A binder for this SnoaL-like domain-containing protein faced a surface of mixed chemistry. The site spanned both strands and helices, with aromatic and aliphatic side chains alongside acidic and basic ones. Covering such a surface displaces water, which generally pays at nonpolar groups but costs energy at charged ones unless they find new partners.

Target sequence: MTLEILKIKEELRDLIDAYAYLSDEKKISEVMDLFTPDTTYKVYMGGFLAANVSGTESMEKEFNGHASLVKTYFTMNGQHTVKIDGNTATGVSFSELKMIREVEGKSVITDYSVKYDDKYVCLNGKWLIKERIGYFIMVEERPLSN

Starting minibinder, 77 residues: MTEEERKRRERRQLRELERALDRILEADGDDAVEQAKLVLPAALSEADTFANRIEMYLLFPRFKAKLREKRARRARQ

The binder met the site mainly through its second and third helices. Each round made a mutation in the parent sequence, meaning the best design up to that point, and compared the variant with it. All structures and binding effects described here came from computation, not from measurement.

## Round 1: L44K

Following L44K, predicted binding to the target was sharply reduced. In the parent sequence, L44 in the binder's second helix lay against the aromatic ring of target F48. With lysine there, the binder could not be placed on the target with confidence. Lysine ends in a charged amine that is costly to remove from water, and that cost probably made it a poor substitute for leucine at this nonpolar contact. Leucine was retained.

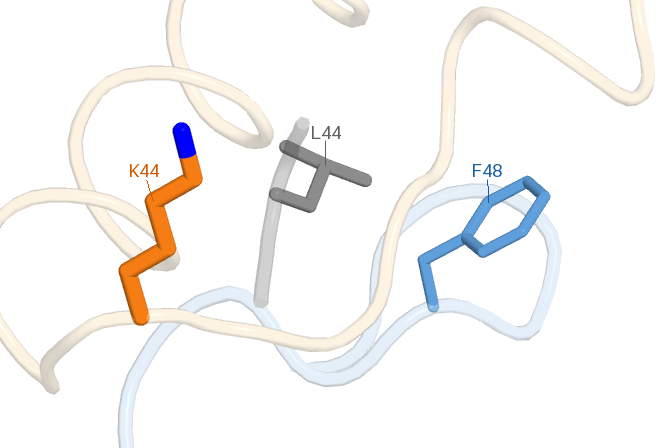
L44K laid onto the parent's pose near target F48, with the old side chain in gray, the new one in orange and the target residue in blue. Each close-up shows one of several predicted models, with close polar atoms joined by dashes; only those that persist from model to model count as bonds in the text.

## Round 2: L44F

If I had to sum up the predicted effect of L44F in a word, it would be neutral. Where leucine had touched target F48, phenylalanine also reached target L49 and A50, and binder R53 gained a hydrogen bond to the backbone of target A50. The position evidently accepted a larger hydrophobic group, but the added contacts brought no clear advantage, perhaps because a rigid ring was harder to accommodate. The parent sequence stayed as it was.

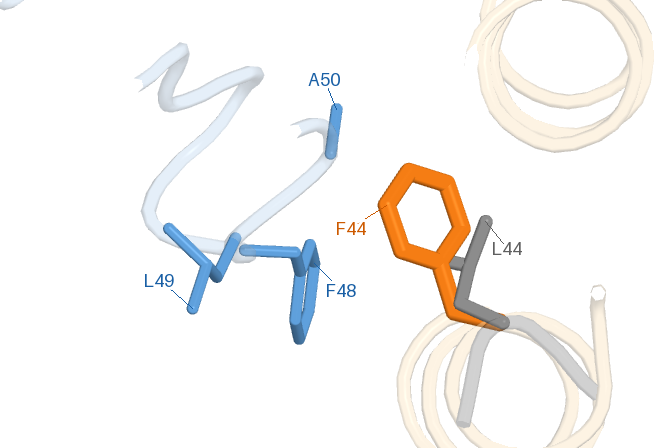
L44F with target F48, L49 and A50.

## Round 3: L44D

The modelled interaction made by the L44D variant lost a great deal of strength against the parent sequence. Leucine had rested on target F48, whereas the aspartate variant had no reliable binding mode. Aspartate is short and strongly hydrated, and offers an aromatic ring little nonpolar surface. Since both charges had now fared badly here, the likely problem was the loss of hydrophobic character, whatever the sign. The mutation was discarded.

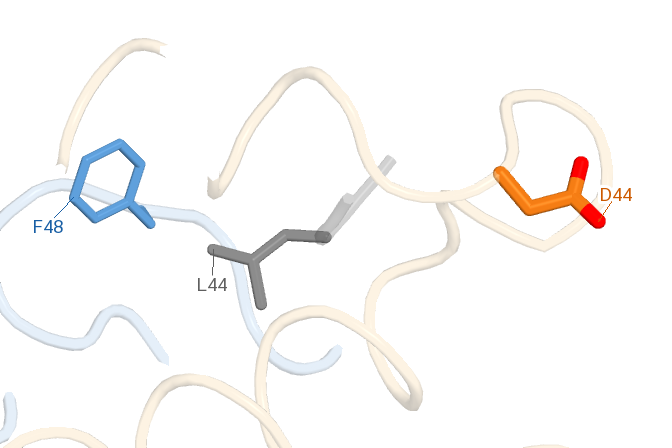
L44D laid onto the parent's pose, with target F48.

## Round 4: T49K

The mutation modelled in this case was T49K, and it appeared to impair binding severely. Binder T49, in the loop just before the third helix, only grazed target E62. A lysine near a glutamate might suggest a salt bridge, yet the variant yielded no convincing complex. So slight a contact did not explain so large a loss. Threonine often caps the start of a helix, so a role in the binder's own shape was one possibility. T49 stayed.

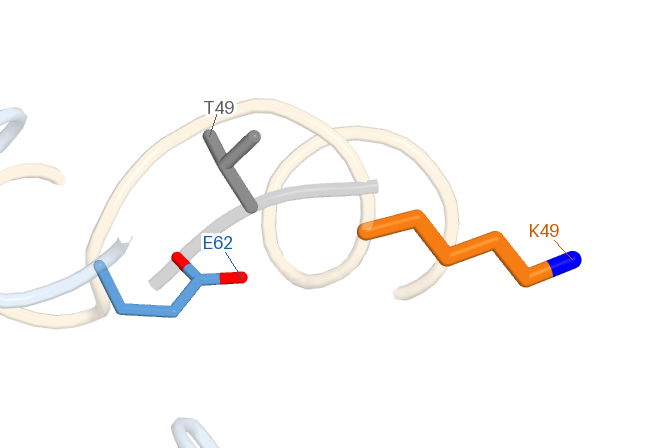
T49K superimposed on the parent's pose, with target E62.

## Round 5: L44M

Following L44M, computed binding to the target was enhanced. Methionine kept leucine's contact with target F48 and extended to target A50, which binder F50 now touched as well. Phenylalanine had also reached A50 without benefit, so reach alone was not the explanation. More plausibly, the flexible, unbranched methionine fitted this nonpolar patch more comfortably than either leucine or a ring. The L44M variant became the parent sequence.

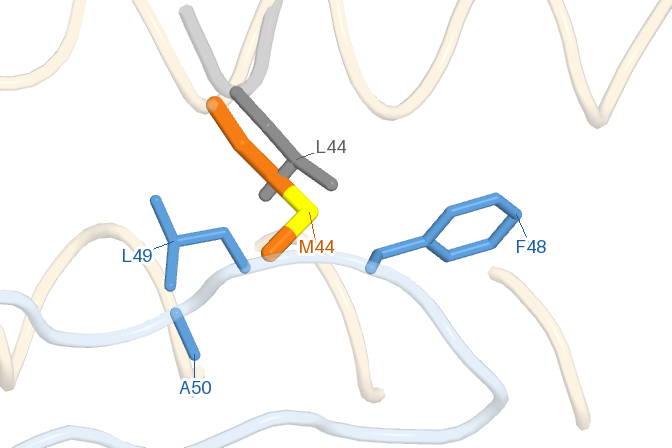
L44M with target F48, L49 and A50.

## Round 6: F60I

In a word, the prediction for F60I was neutral. Neither phenylalanine nor isoleucine at this position in the binder's third helix made a lasting contact with the target. Some contacts appeared elsewhere: binder R53 formed a hydrogen bond to the backbone of target A50, binder L58 met target R101, and binder R62 settled against target E141. These indirect changes added up to no clear benefit, and F60 was retained.

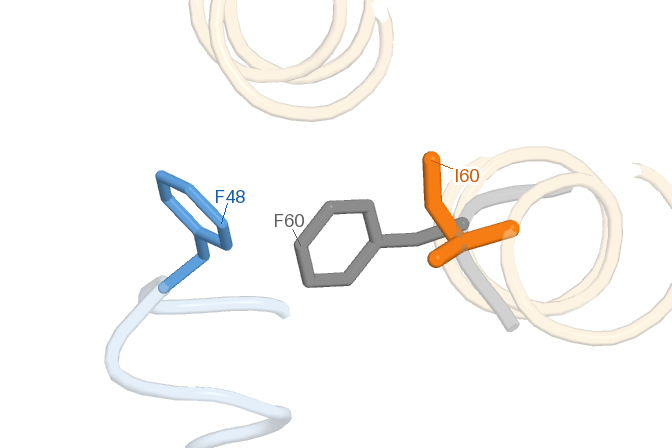
F60I with target F48.

## Round 7: T49K

The T49K variant, now carrying M44, lost much of the predicted binding strength of the parent sequence. As before, threonine in the binder's loop had only brushed target E62, and lysine left the binder without a well-defined placement. The better side chain on the second helix evidently could not offset whatever lysine disturbed in the loop. The mutation was again dropped.

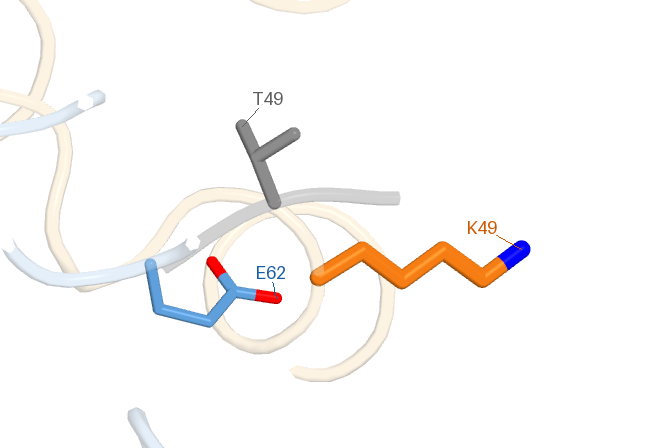
T49K laid onto the pose of the parent sequence, with target E62.

## Round 8: F50M

What was modelled here was F50M, and it appeared to enhance binding greatly. At the start of the third helix, binder F50 had contacted target V43, A50, A51 and E62. Methionine gave up V43 and A50, kept target A51 and E62, and added target F63 and H66. The backbone hydrogen bond to E62 survived, and binder R53 gained a hydrogen bond to the backbone of target A50.

The side chain thus shifted its contacts from the target's strands toward its helical residues. A reasonable inference was that a flexible nonpolar chain suited the space between them better than a flat ring did. F50M joined L44M in the parent sequence.

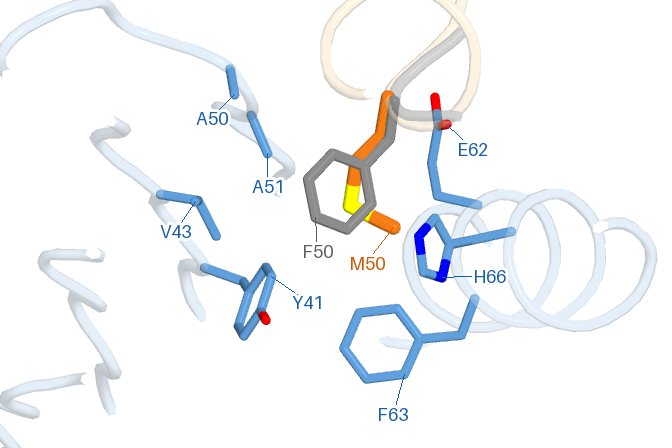
F50M with target Y41, V43, A50, A51, E62, F63 and H66.

## Round 9: R62S

Following R62S, predicted binding was greatly reduced. Binder R62, in the third helix, had formed a salt bridge with target E141, and the serine variant could not be positioned with any certainty. Serine has neither the length nor the positive charge of arginine. The result suggested that this ion pair helped to hold the helix in register on the target. Arginine was kept.

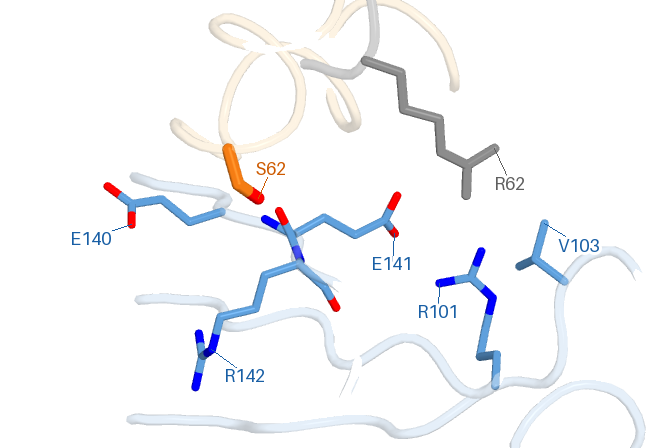
R62S laid onto the parent's pose, with target R101, V103, E140, E141 and R142.

## Round 10: A51I

My word for the predicted effect of A51I would be worse, and by a wide margin. Binder A51, in the third helix, had sat against target H66, while isoleucine touched target G65, H66 and L69. More contact did not mean a better fit. Alanine lets helices approach closely, and a bulky, β-branched replacement may have crowded the target helix and strained the neighbouring interactions. Alanine remained in the parent sequence.

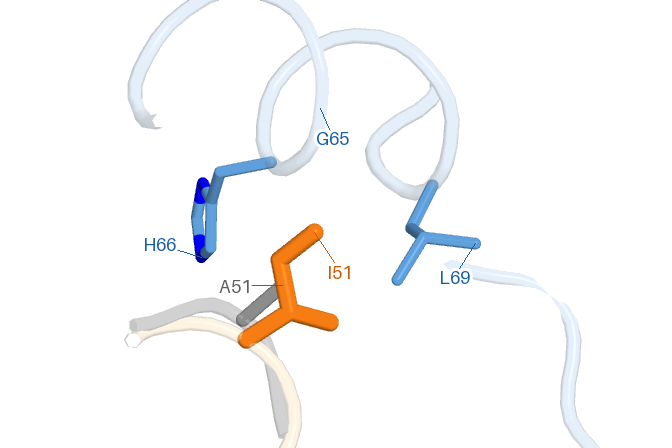
Binder mutation A51I with target G65, H66 and L69.

## Round 11: M44Q

The computed interaction of the M44Q variant was far weaker than that of the parent sequence. Binder M44 had covered target F48 and A50, but glutamine gave no dependable arrangement of the two chains. The comparison was instructive because glutamine resembles methionine in length and flexibility while ending in a polar amide. Together with the lysine and aspartate results, it implied that the position needed a nonpolar side chain, and that merely being uncharged was not enough. M44 was retained.

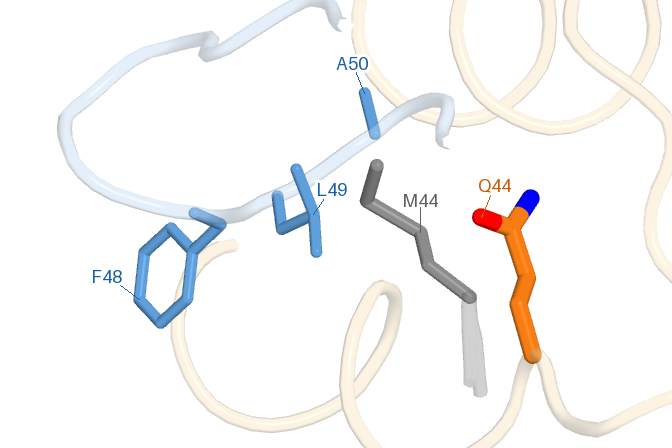
M44Q with target F48, L49 and A50.

## Round 12: I54V

This round modelled I54V, which appeared to leave binding essentially unaffected. Binder I54, in the third helix, lay against target M45 and H66, and valine kept both contacts. The two residues are β-branched and hydrophobic, and the extra carbon of isoleucine seemed to contribute little. With no clear gain from the exchange, the parent sequence kept I54.

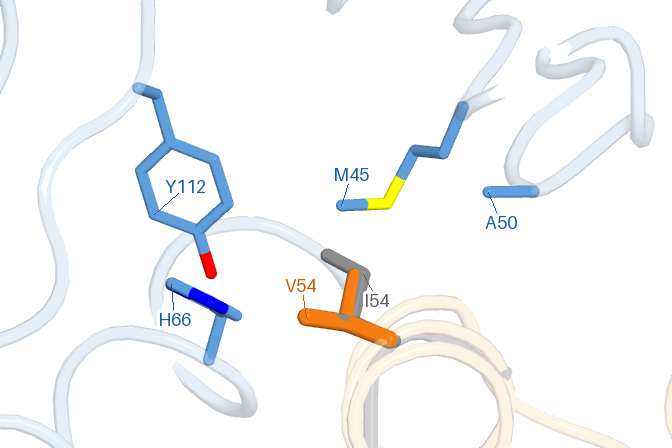
I54V with target M45, A50, H66 and Y112.

## Round 13: K37F

Following K37F, expected binding to the target fell steeply. In the parent sequence, K37 in the second helix leaned on target F48. Phenylalanine might have been expected to pair with that ring, but it made no persistent target contact, and binder I54 also lost its contact with target H66. Lysine's long, flexible chain may have reached F48 in a way that a ring could not, and the change at I54 hinted at a wider shift of the binder. K37 stayed.

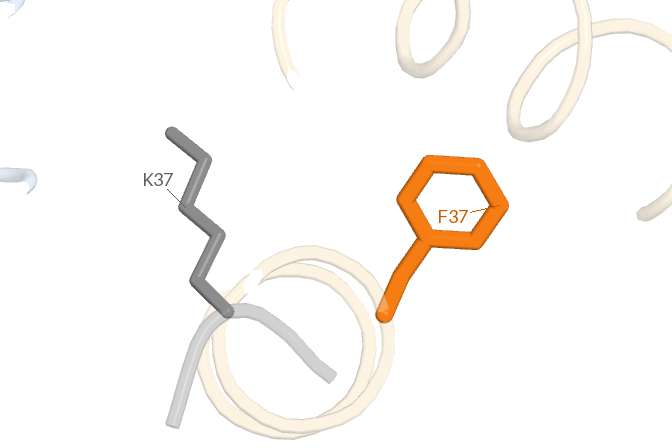
K37F with the parent binder laid onto the new pose and no target residue close enough to be drawn.

## Round 14: T49K

Summed up briefly, T49K was predicted to be much worse on the parent sequence carrying M44 and M50. Binder T49 still made only glancing contact with target E62, and the lysine variant again lacked a credible bound structure. The same outcome on three backgrounds strengthened the suspicion of a structural role for this loop residue. Because only lysine was tried, however, a need for threonine could not be separated from an intolerance of lysine. Threonine was kept.

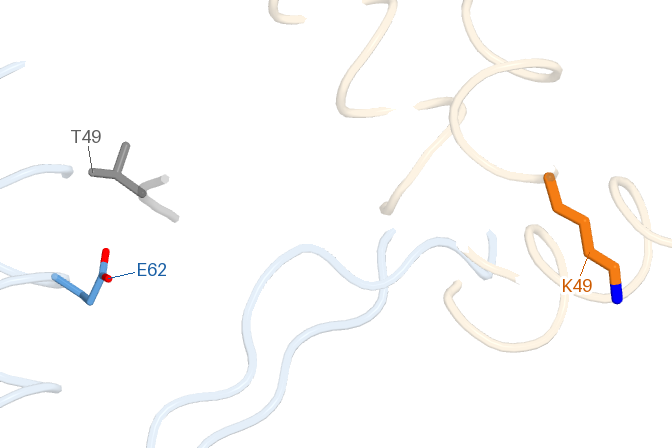
T49K overlaid on the parent's pose, with target E62.

## Round 15: P61V

The modelled interaction made by the P61V variant gained strength over the parent sequence. Binder P61, in the third helix, had scarcely reached target V139, whereas valine made a proper nonpolar contact with it. Proline also lacks the backbone amide hydrogen that a helix uses for hydrogen bonding, so replacing it may have steadied the segment carrying binder R62. Either effect, or both, could have produced the gain. P61V was carried forward.

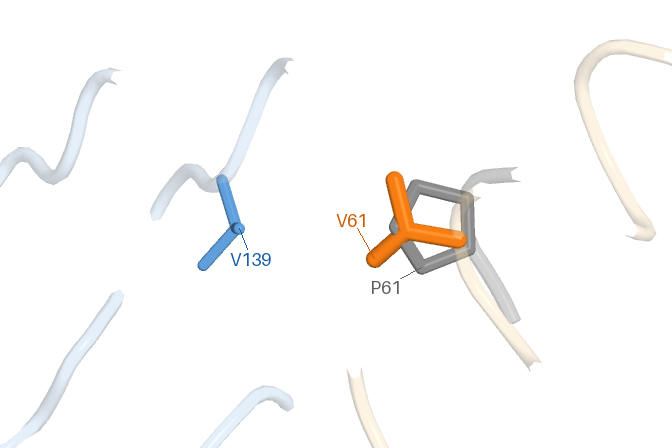
P61V with target V139.

## Round 16: D48E

The change modelled here was D48E, and it appeared to leave binding about the same. Binder D48, in the loop before the third helix, made only marginal contact with target E62, and so did glutamate. Lengthening the side chain while preserving its charge created no new interaction, as seemed reasonable at the fringe of the interface. The parent sequence retained D48.

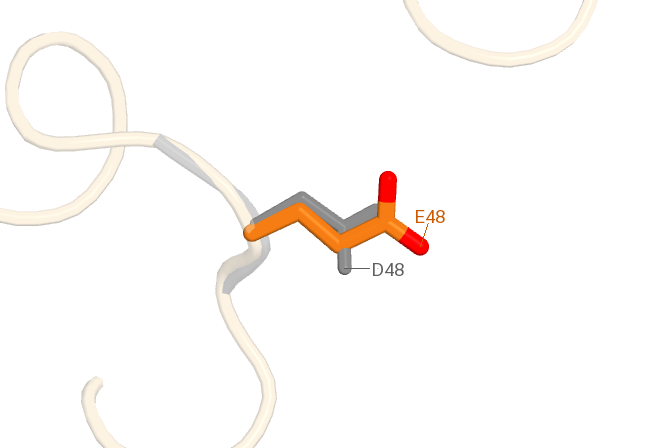
D48E, with no target residue near enough to be drawn.

## What the predictions favored

The best design combined L44M+F50M+P61V. It was predicted to bind far better than the starting sequence, and its interface was modelled with confidence.

Final sequence: MTEEERKRRERRQLRELERALDRILEADGDDAVEQAKLVLPAAMSEADTMANRIEMYLLFVRFKAKLREKRARRARQ

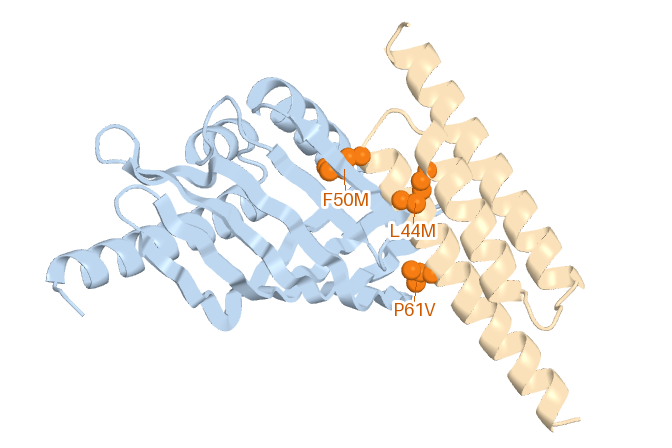
The whole final complex, with the target in pale blue, the binder in pale orange and the side chains of L44M+F50M+P61V as orange spheres.

On the binder's second helix, the predictions favored a cluster of K37, L40, P41 and M44 around target F48. Position 44 called for a hydrophobic side chain, with methionine ahead of leucine and phenylalanine. On the third helix, they favored flexible methionine at 50 against target A51, E62, F63 and H66, small alanine at 51, either isoleucine or valine at 54, and valine at 61 against target V139. Arginine at binder position 62 supplied the partner for target E141.

Other binder residues contributed contacts but were never varied. R53 formed a hydrogen bond to the backbone of target A50, E55 paired with target R101, L58 lay against that same arginine, and Y57 covered target M45, G46, F48 and V139.

The predictions argued against charged or polar residues at binder position 44, phenylalanine at 37, lysine at 49, the bulk of isoleucine at 51 and loss of the salt bridge at 62. Overall, they favored nonpolar side chains shaped to the available space, with the binder's charge pairs to the target left intact.